The starting design was an antibody Fv that sat against a disease resistance protein from Morus notabilis, reaching it with all three heavy-chain CDR loops and two light-chain loops.

Target sequence: MMECVKAGGFQNLKRLAFICLSGLRKVTVEQGAMPQLQELLLEDCKLLEEVPSGVEFLACLNELHIINMGDQLMSKLDPRSQDSDLSRVKHVPKVYIGPRRG

Starting design: VH: EVQLQQSGAELVKPGSSVKISCKTSGDTSTYYEMNWVKQSHGKSLEWIGNILSSNGKTRYNQKFKGKATLTVDKSSSTAYIQLNSLTSEDSAVYYCARYYFYLDYGRGGAMDYWGQGTTLTVSS VL: DIVMTQSPASLSASVGDTVTITCRASEFIDDFLTWYQQKQGGSPQLLVYAASNLADAVPSRFSGSGSGTQFSLKINRLQPEDFGTYYCQHSGTESFAFGGGTKLEIK

Folding the sequences together gives this model.
């Protein structure tokens, strides 16, 4: 399953969550979509292959949680690597990536 | 709650080999590095190496190449360390410790869960 | 290989004291520095990650600070349960390195 948020979509949305979507493989955010989004949660989407394409366009994003995700996504998110995909979320002040906290 | 349960203490003779297990329970996460750490009596912690749980890729401290071999059995959530050609200098407590890349807001990861330790005694 | 130099190697203190333990990296490690506590007879336990973040359930009397090559762990108002050995650790992409440890003993 692939999700795409088109330019002009969800102009007033501030919070978005993808939880337990077992078939979700890709999320794409076009430039100009969700311009007011402040919080994004990705949880238990074990087949998601990468951070959402276009996440770098979400200029108001203040908080990003990536919780209990699958191997493919996690292999791209090693913070110790200079070339990790974490560069695409450098604009986000509060980032959590890891296991579900008890 | 995540728990790492190690196999029991070992008393062995010089020149032999031993295999220590570390079973993970209480967690559905499949992406972490399982680390092995040696602590000789009265001494500091030494990192031996790690193995990525998802694909079995290993990294070793150069000091332990040839001494230690790390493997993982994904189906049983069990990691192993095999120590070869044992001498009295290999007598120590051996820990498994799970490394997860992120724990909270900001950079970094840590060894967030540790096994209880396995005491290895190599004695003639 | 990165060498972590911890000082002091041992420290005697009384309940209620404030103590500071230091850790120095042989090269720049940004904030990839972790502190562990090992009580006698137990396994190491995570205390501080990313130089300054307290792990879950760690009392606020603990604080970590530093970046680059110089790091400190401060313990305010020592409690009986705080005595044990403290280790700093660097986490790299190729290897991990532990400090030599600081044994904190009751005076």
């Amino acid at each position: 399953m692939m999700e795409c948020v088109k330019a002009g979509g969800f102009q007033n949305l501030k919070r978005l969550a993808f939880i337990c979507l077992s078939g979700l493989r890709k999320v794409t955010v076009e430039q100009g979509a969700m311009p007011q989004l402040q919080e994004l949660l990705l949880e238990d989407c074990k087949l998601l292959e990468e951070v959402p394409s276009g996440v770098e366009f979400l200029a108001c994003l203040n908080e990003l949680h990536i919780i209990n995700m699958g191997d493919q996504l996690m292999s791209k998110l090693d913070p110790r690597s200079q070339d990790s995909d974490l560069s695409r979320v450098k604009h986000v002040p509060k980032v959590y990536i890891g296991p579900r906290r008890g | 709650e995540v728990q790492l349960q190690q196999s029991g203490a070992e008393l062995v003779k010089p020149g032999s080999s031993v295999k220590i297990s570390c079973k993970t329970s209480g967690d559905t996460s499949t992406y972490y590095e399982m680390n092995w750490v040696k602590q000789s009596h009265g001494k500091s912690l030494e990192w031996i190496g790690n193995i990525l749980s998802s694909n079995g890729k290993t990294r070793y401290n150069q000091k332990f190449k040839g001494k230690a071999t790390l493997t993982v059995d994904k189906s049983s959530s069990t990691a192993y360390i095999q120590l070869n050609s044992l001498t009295s200098e290999d007598s120590a407590v051996y820990y498994c410790a799970r490394y997860y890349f992120y724990l909270d807001y900001g950079r970094g990861g840590a060894m967030d869960y540790w096994g209880q330790g396995t005491t290895l005694t190599v004695s003639s | 290989d990165i060498v972590m130099t911890q000082s002091p190697a041992s420290l005697s203190a009384s309940v209620g004291d404030t103590v500071t333990i230091t850790c120095r990296a042989s090269e720049f490690i940004d904030d990839f520095l972790t502190w562990y506590q090992q009580k006698q007879g137990g396994s190491p336990q995570l205390l501080v990650y990313a130089a300054s973040n307290l792990a879950d359930a760690v009392p606020s009397r603990f604080s970590g600070s530093g970046s680059g090559t110089q790091f400190s762990l401060k313990i305010n108002r020592l409690q009986p349960e705080d005595f044990g050995t403290y280790y700093c650790q660097h986490s790299g992409t190729e290897s991990f390195a532990f400090g030599g440890g600081t044994k904190l003993e009751i005076k």

All structures and binding effects described here were computed rather than measured. Residues are numbered sequentially along each chain.

The interface centred on the target loop from D78 to S81. Target R80 formed a salt bridge with heavy-chain E33 and a hydrogen bond with the backbone of light-chain G92, with aromatic rings gathered around it. Heavy-chain Y31 lay on a neighbouring helix, while heavy-chain Y102 and Y105 reached the target's strand residues.

## Round 1: heavy-chain S29 and Y102

Heavy-chain S29->W and Y102->V were tried together. The serine had hydrogen-bonded to target N68, while the tyrosine had bonded to the backbone of target L77 and rested against P79 and I97. The pair came out far behind in the prediction, with no reliable pose. Tryptophan may have been too bulky, or valine too short.

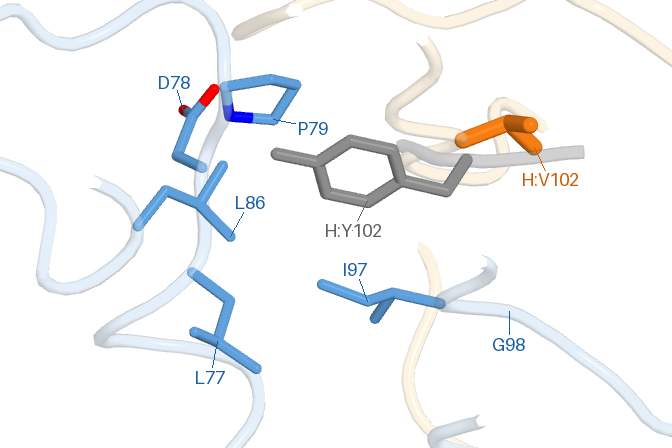
Heavy-chain Y102->V on the earlier pose near target L77, P79 and I97, with the old side chain gray, the new one orange and target residues blue. Dashes in these pictures mark polar contacts in a single prediction; the description keeps to bonds found in a majority of the models.

## Round 2: light-chain T93

Light-chain T93->D replaced a CDR-L3 threonine touching target R80 and S81. The calculation disfavored it and could not place the antibody confidently. Aspartate can pair with arginine, but here the cost of stripping water from its charge may have outweighed that attraction.

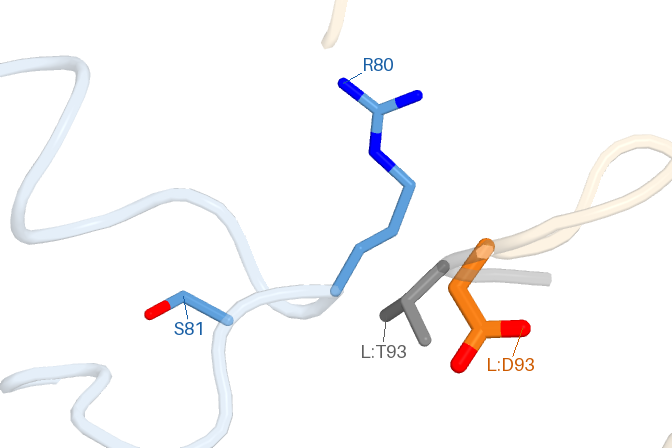
Light-chain T93->D beside target R80 and S81.

## Round 3: two phenylalanines

Heavy-chain F101->Y and light-chain F32->Y each added a hydroxyl. Both rings had touched target P79 and R80, and the heavy-chain ring also met D78. Binding was predicted to weaken sharply, and no dependable pose emerged. Perhaps one or both sites lacked room for a polar tip.

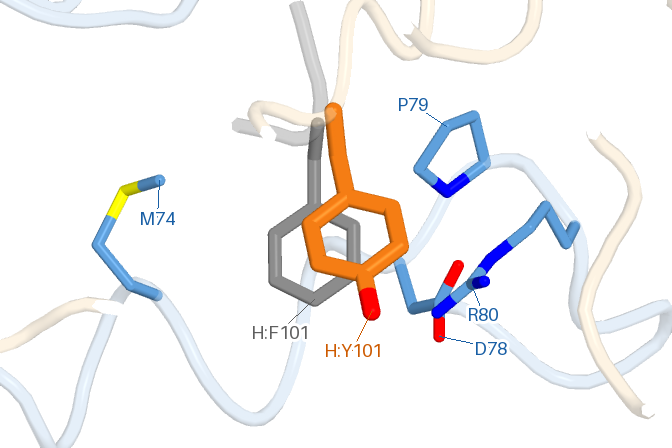
Heavy-chain F101->Y on the earlier pose, near target D78, P79 and R80.

## Round 4: heavy-chain S53 and M111

Heavy-chain S53->P in CDR-H2 and M111->I in CDR-H3 altered residues with no steady target contact. The pair came out ahead in the prediction and became the running best.

Neither new residue made steady contact either, but the pose shifted. Heavy-chain Y102 now reached target M74, and heavy-chain Y105 reached target R101. Proline restricts the backbone and isoleucine is less flexible than methionine, so either might have helped shape the loops.

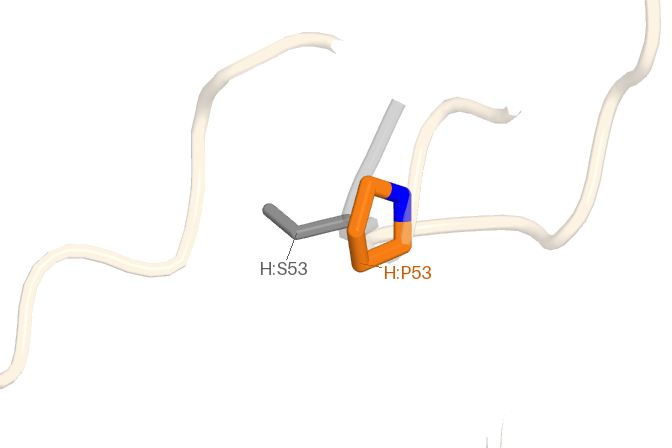
Heavy-chain S53->P, with no target residue close enough to draw.

## Round 5: heavy-chain S54 and Y105

Next came heavy-chain S54->M and Y105->F. The serine had touched target D71; the tyrosine had lain along target Y96, G98 and R101, hydrogen-bonding to the last. The calculation disfavored the combination.

In a shifted pose, methionine met target M74, S75 and D78, and phenylalanine met H65, K94, Y96 and R101. Heavy-chain Y31 traded target D71 and S75 for L77. That displacement or the missing hydroxyl may explain the loss.

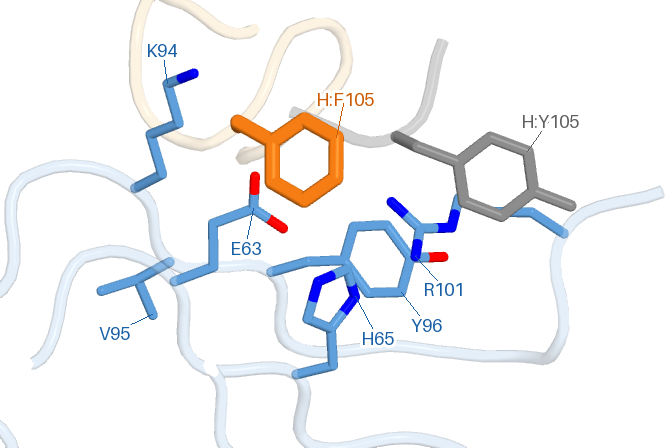
Heavy-chain Y105->F near target H65, K94, Y96 and R101, with the old binder laid onto the new pose.

## Round 6: heavy-chain Y99 and Y102

Heavy-chain Y99->L and Y102->M removed two CDR-H3 rings, the first against target R80 and the second against M74, L77 and I97. This variant fell far behind in the prediction, its placement uncertain. Leucine and methionine are hydrophobic, but one or both sites probably needed a broad, flat face.

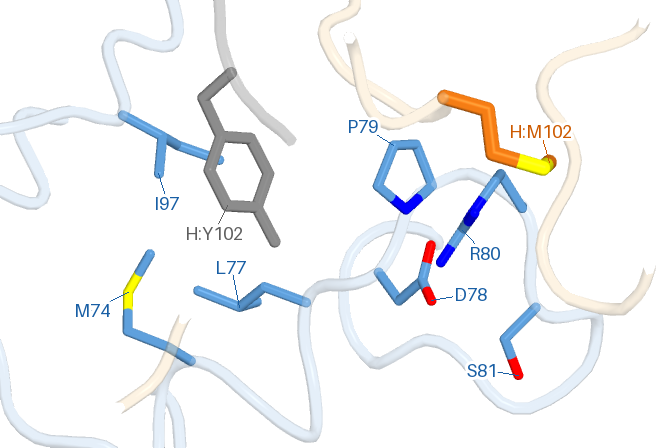
Heavy-chain Y102->M on the earlier pose, near target M74, L77 and I97.

## Round 7: light-chain F32 and G92

Light-chain F32->D and G92->W changed a ring touching target P79 and R80 and the glycine whose backbone bonded to R80. The calculation strongly disfavored them and found no convincing pose. Aspartate would cover proline poorly, and tryptophan may have crowded the arginine.

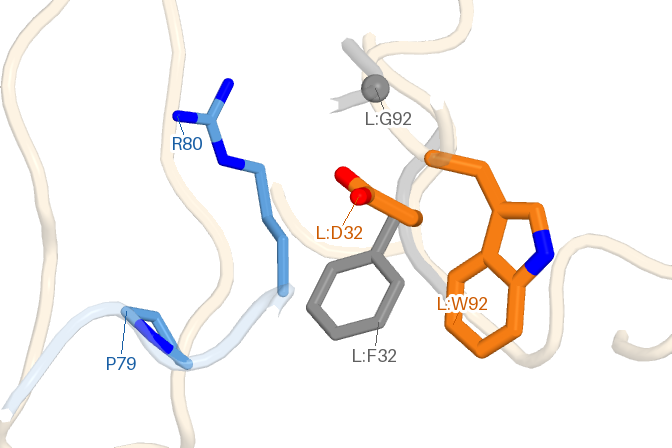
Light-chain F32->D and G92->W on the earlier pose, beside target P79 and R80.

## Round 8: heavy-chain Y105

Heavy-chain Y105->T shortened the side chain that reached target Y96, G98 and R101. Predicted binding was about unchanged, and the running best kept its tyrosine. Threonine only grazed target V95, suggesting that the ring had contributed little despite its contacts.

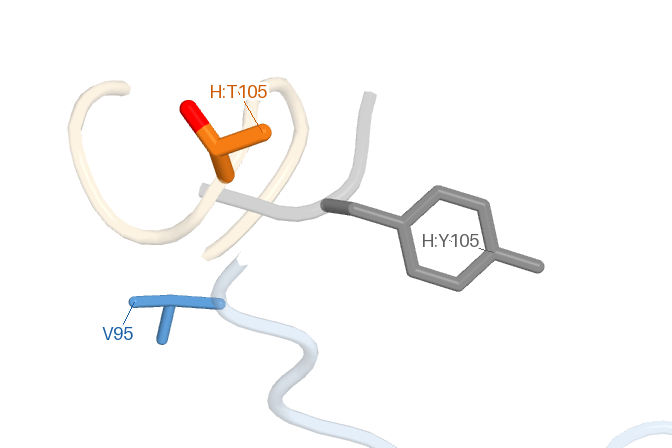
Heavy-chain Y105->T near target V95, with the old binder laid onto the new pose.

## Round 9: heavy-chain F101 and light-chain S91

Heavy-chain F101->I was paired with light-chain S91->Q. The ring had rested on target D78, and the serine had brushed R80. Together they were predicted to weaken binding greatly.

Both replacements kept those contacts, though light-chain F32 lost touch with target P79. The fit around the loop may have loosened, but the contacts hardly explain so large a drop.

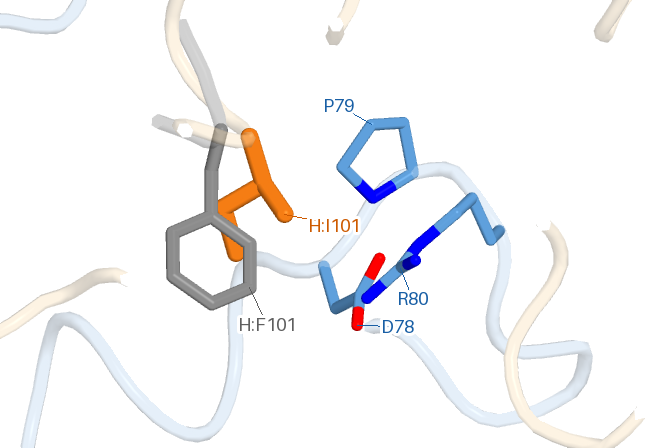
Heavy-chain F101->I beside target D78, P79 and R80.

## Round 10: heavy-chain Y31

Heavy-chain Y31->V replaced the CDR-H1 ring lying across target D71, M74 and S75. This single change came out far behind in the prediction and left no trustworthy pose. Valine was probably too short to span that turn of helix.

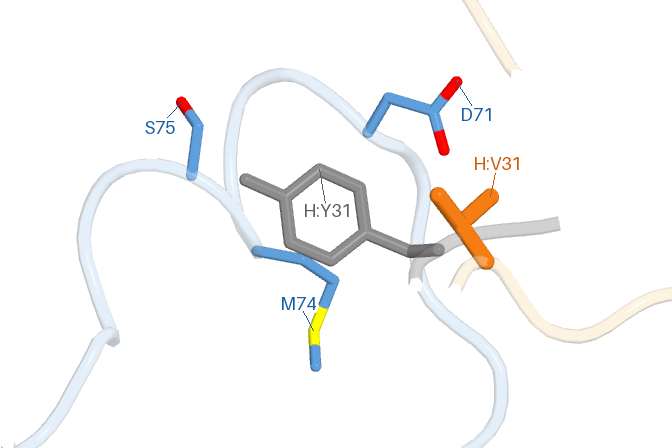
Heavy-chain Y31->V on the earlier pose, against target D71, M74 and S75.

## Round 11: heavy-chain S54 and G106

Heavy-chain S54->R and G106->D put charges where serine had touched target D71 and glycine had skimmed I97. The pair was heavily disfavored by the calculation, which gave no settled placement. Arginine's bulk may have outweighed any attraction to target D71, or CDR-H3 may have needed glycine's flexibility.

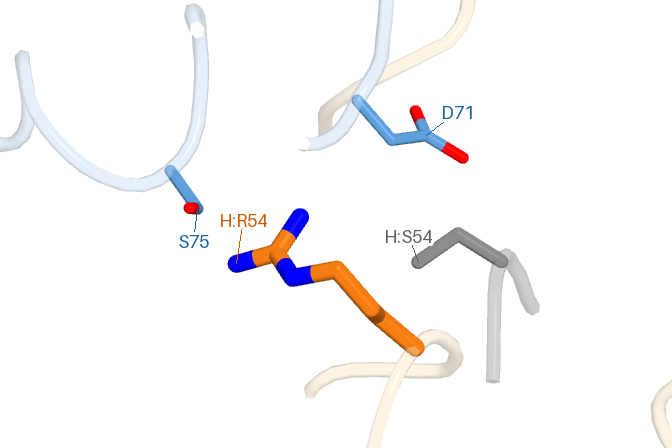
Heavy-chain S54->R near target D71 and S75.

## Round 12: heavy-chain Y102 and D104

Heavy-chain Y102->F removed the hydroxyl from the tyrosine bonded to the backbone of target L77, while heavy-chain D104->E lengthened a residue without steady contact. The pair was predicted to strengthen binding, and both changes joined the running best.

Phenylalanine still nestled against target M74, L77 and I97, suggesting that this hydrophobic patch valued the ring above the hydrogen bond. Heavy-chain Y100 gained a bond to the backbone of target I97, heavy-chain E33 no longer sat close to the like-charged target D78, and heavy-chain Y105 let go of target R101. Either change could have driven the gain.

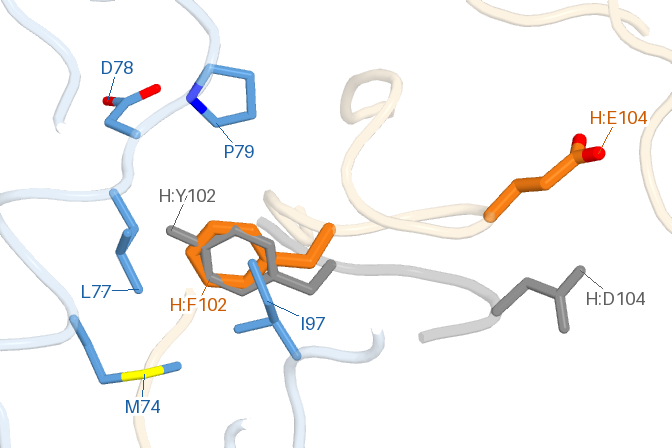
Heavy-chain Y102->F and D104->E, with target M74, L77 and I97.

## Round 13: heavy-chain S54

Heavy-chain S54->Y replaced a serine that by now hydrogen-bonded to target D71. It came out behind in the prediction. Tyrosine touched D71 without that bond, heavy-chain Y31 lost its own D71 contact, and heavy-chain Y100 lost its bond to target I97. The ring likely crowded a site suited to a small polar residue.

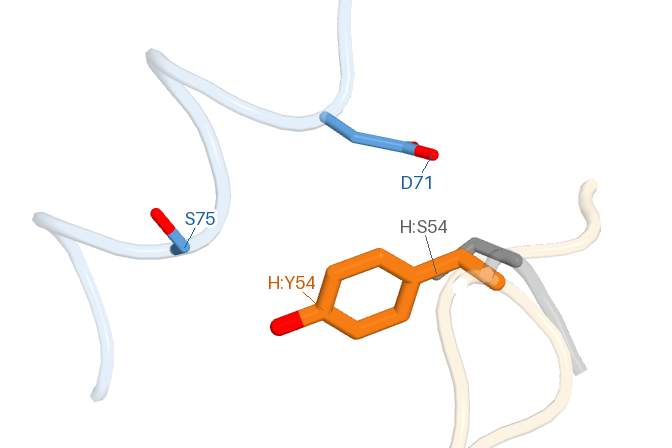
Heavy-chain S54->Y beside target D71 and S75.

## Round 14: asparagine at heavy-chain 100

Heavy-chain Y100->N shortened the residue bonded to the backbone of target I97. The calculation disfavored it by a wide margin. Asparagine made no steady contact, probably for lack of reach. The pose shifted, and target D71 bonded to heavy-chain T30 instead of S54.

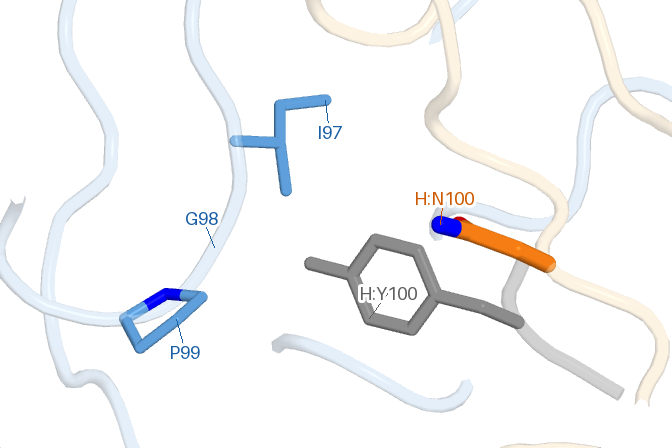
Heavy-chain Y100->N near target I97, G98 and P99.

## Round 15: tryptophan at heavy-chain 100

Heavy-chain Y100->W enlarged the same residue bonded to target I97. The calculation favored it, and it became the running best. Tryptophan gave up the hydrogen bond and lay against target G98 and P99. Glycine and proline offer a good surface for a broad ring, which likely repaid the lost bond.

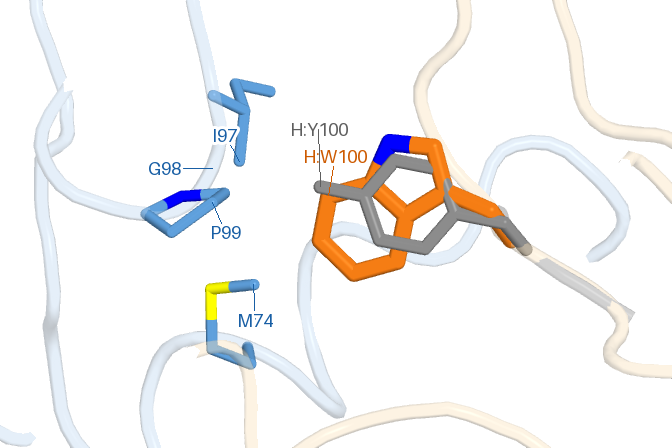
Heavy-chain Y100->W near target I97, G98 and P99.

## The overall best design

The best design carried heavy-chain S53->P, Y100->W, Y102->F, D104->E and M111->I. It came out far ahead of the start in the prediction, with moderate confidence in its modelled interface.

Final design: VH: EVQLQQSGAELVKPGSSVKISCKTSGDTSTYYEMNWVKQSHGKSLEWIGNILPSNGKTRYNQKFKGKATLTVDKSSSTAYIQLNSLTSEDSAVYYCARYWFFLEYGRGGAIDYWGQGTTLTVSS VL: DIVMTQSPASLSASVGDTVTITCRASEFIDDFLTWYQQKQGGSPQLLVYAASNLADAVPSRFSGSGSGTQFSLKINRLQPEDFGTYYCQHSGTESFAFGGGTKLEIK

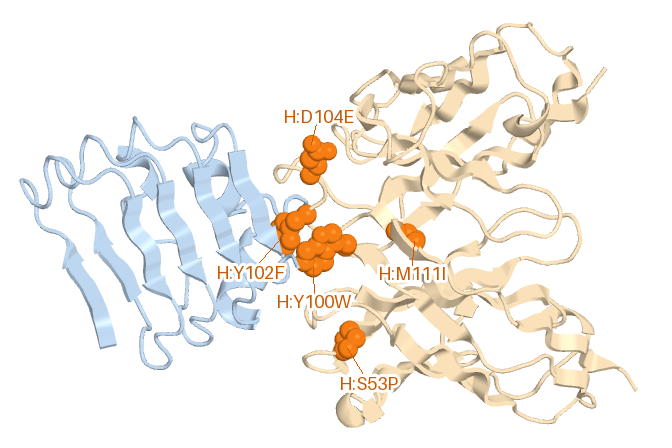
The final complex, with the target pale blue, the binder pale orange and changed side chains as orange spheres.

## What this target wants

The predictions favored keeping target R80 enclosed by heavy-chain E33 and Y99 and light-chain F32, G92 and T93, with heavy-chain F101 beside target D78. That meant one acidic partner, a backbone hydrogen bond and otherwise uncharged, largely aromatic surroundings. Every variant that altered this group fell behind, although most carried two changes and E33 was never varied.

Elsewhere they favored heavy-chain rings: tyrosine at 31 on the helix, tryptophan at 100 over target G98 and P99, and phenylalanine at 102 against target M74, L77, P79 and I97. Heavy-chain 54 did best as a small, hydrogen-bonding serine, while 105 tolerated losing its ring. The predictions argued against shrinking heavy-chain 31 or 100, adding bulk at heavy-chain 54, or placing more acidic residues beside target R80 simply because it is positive.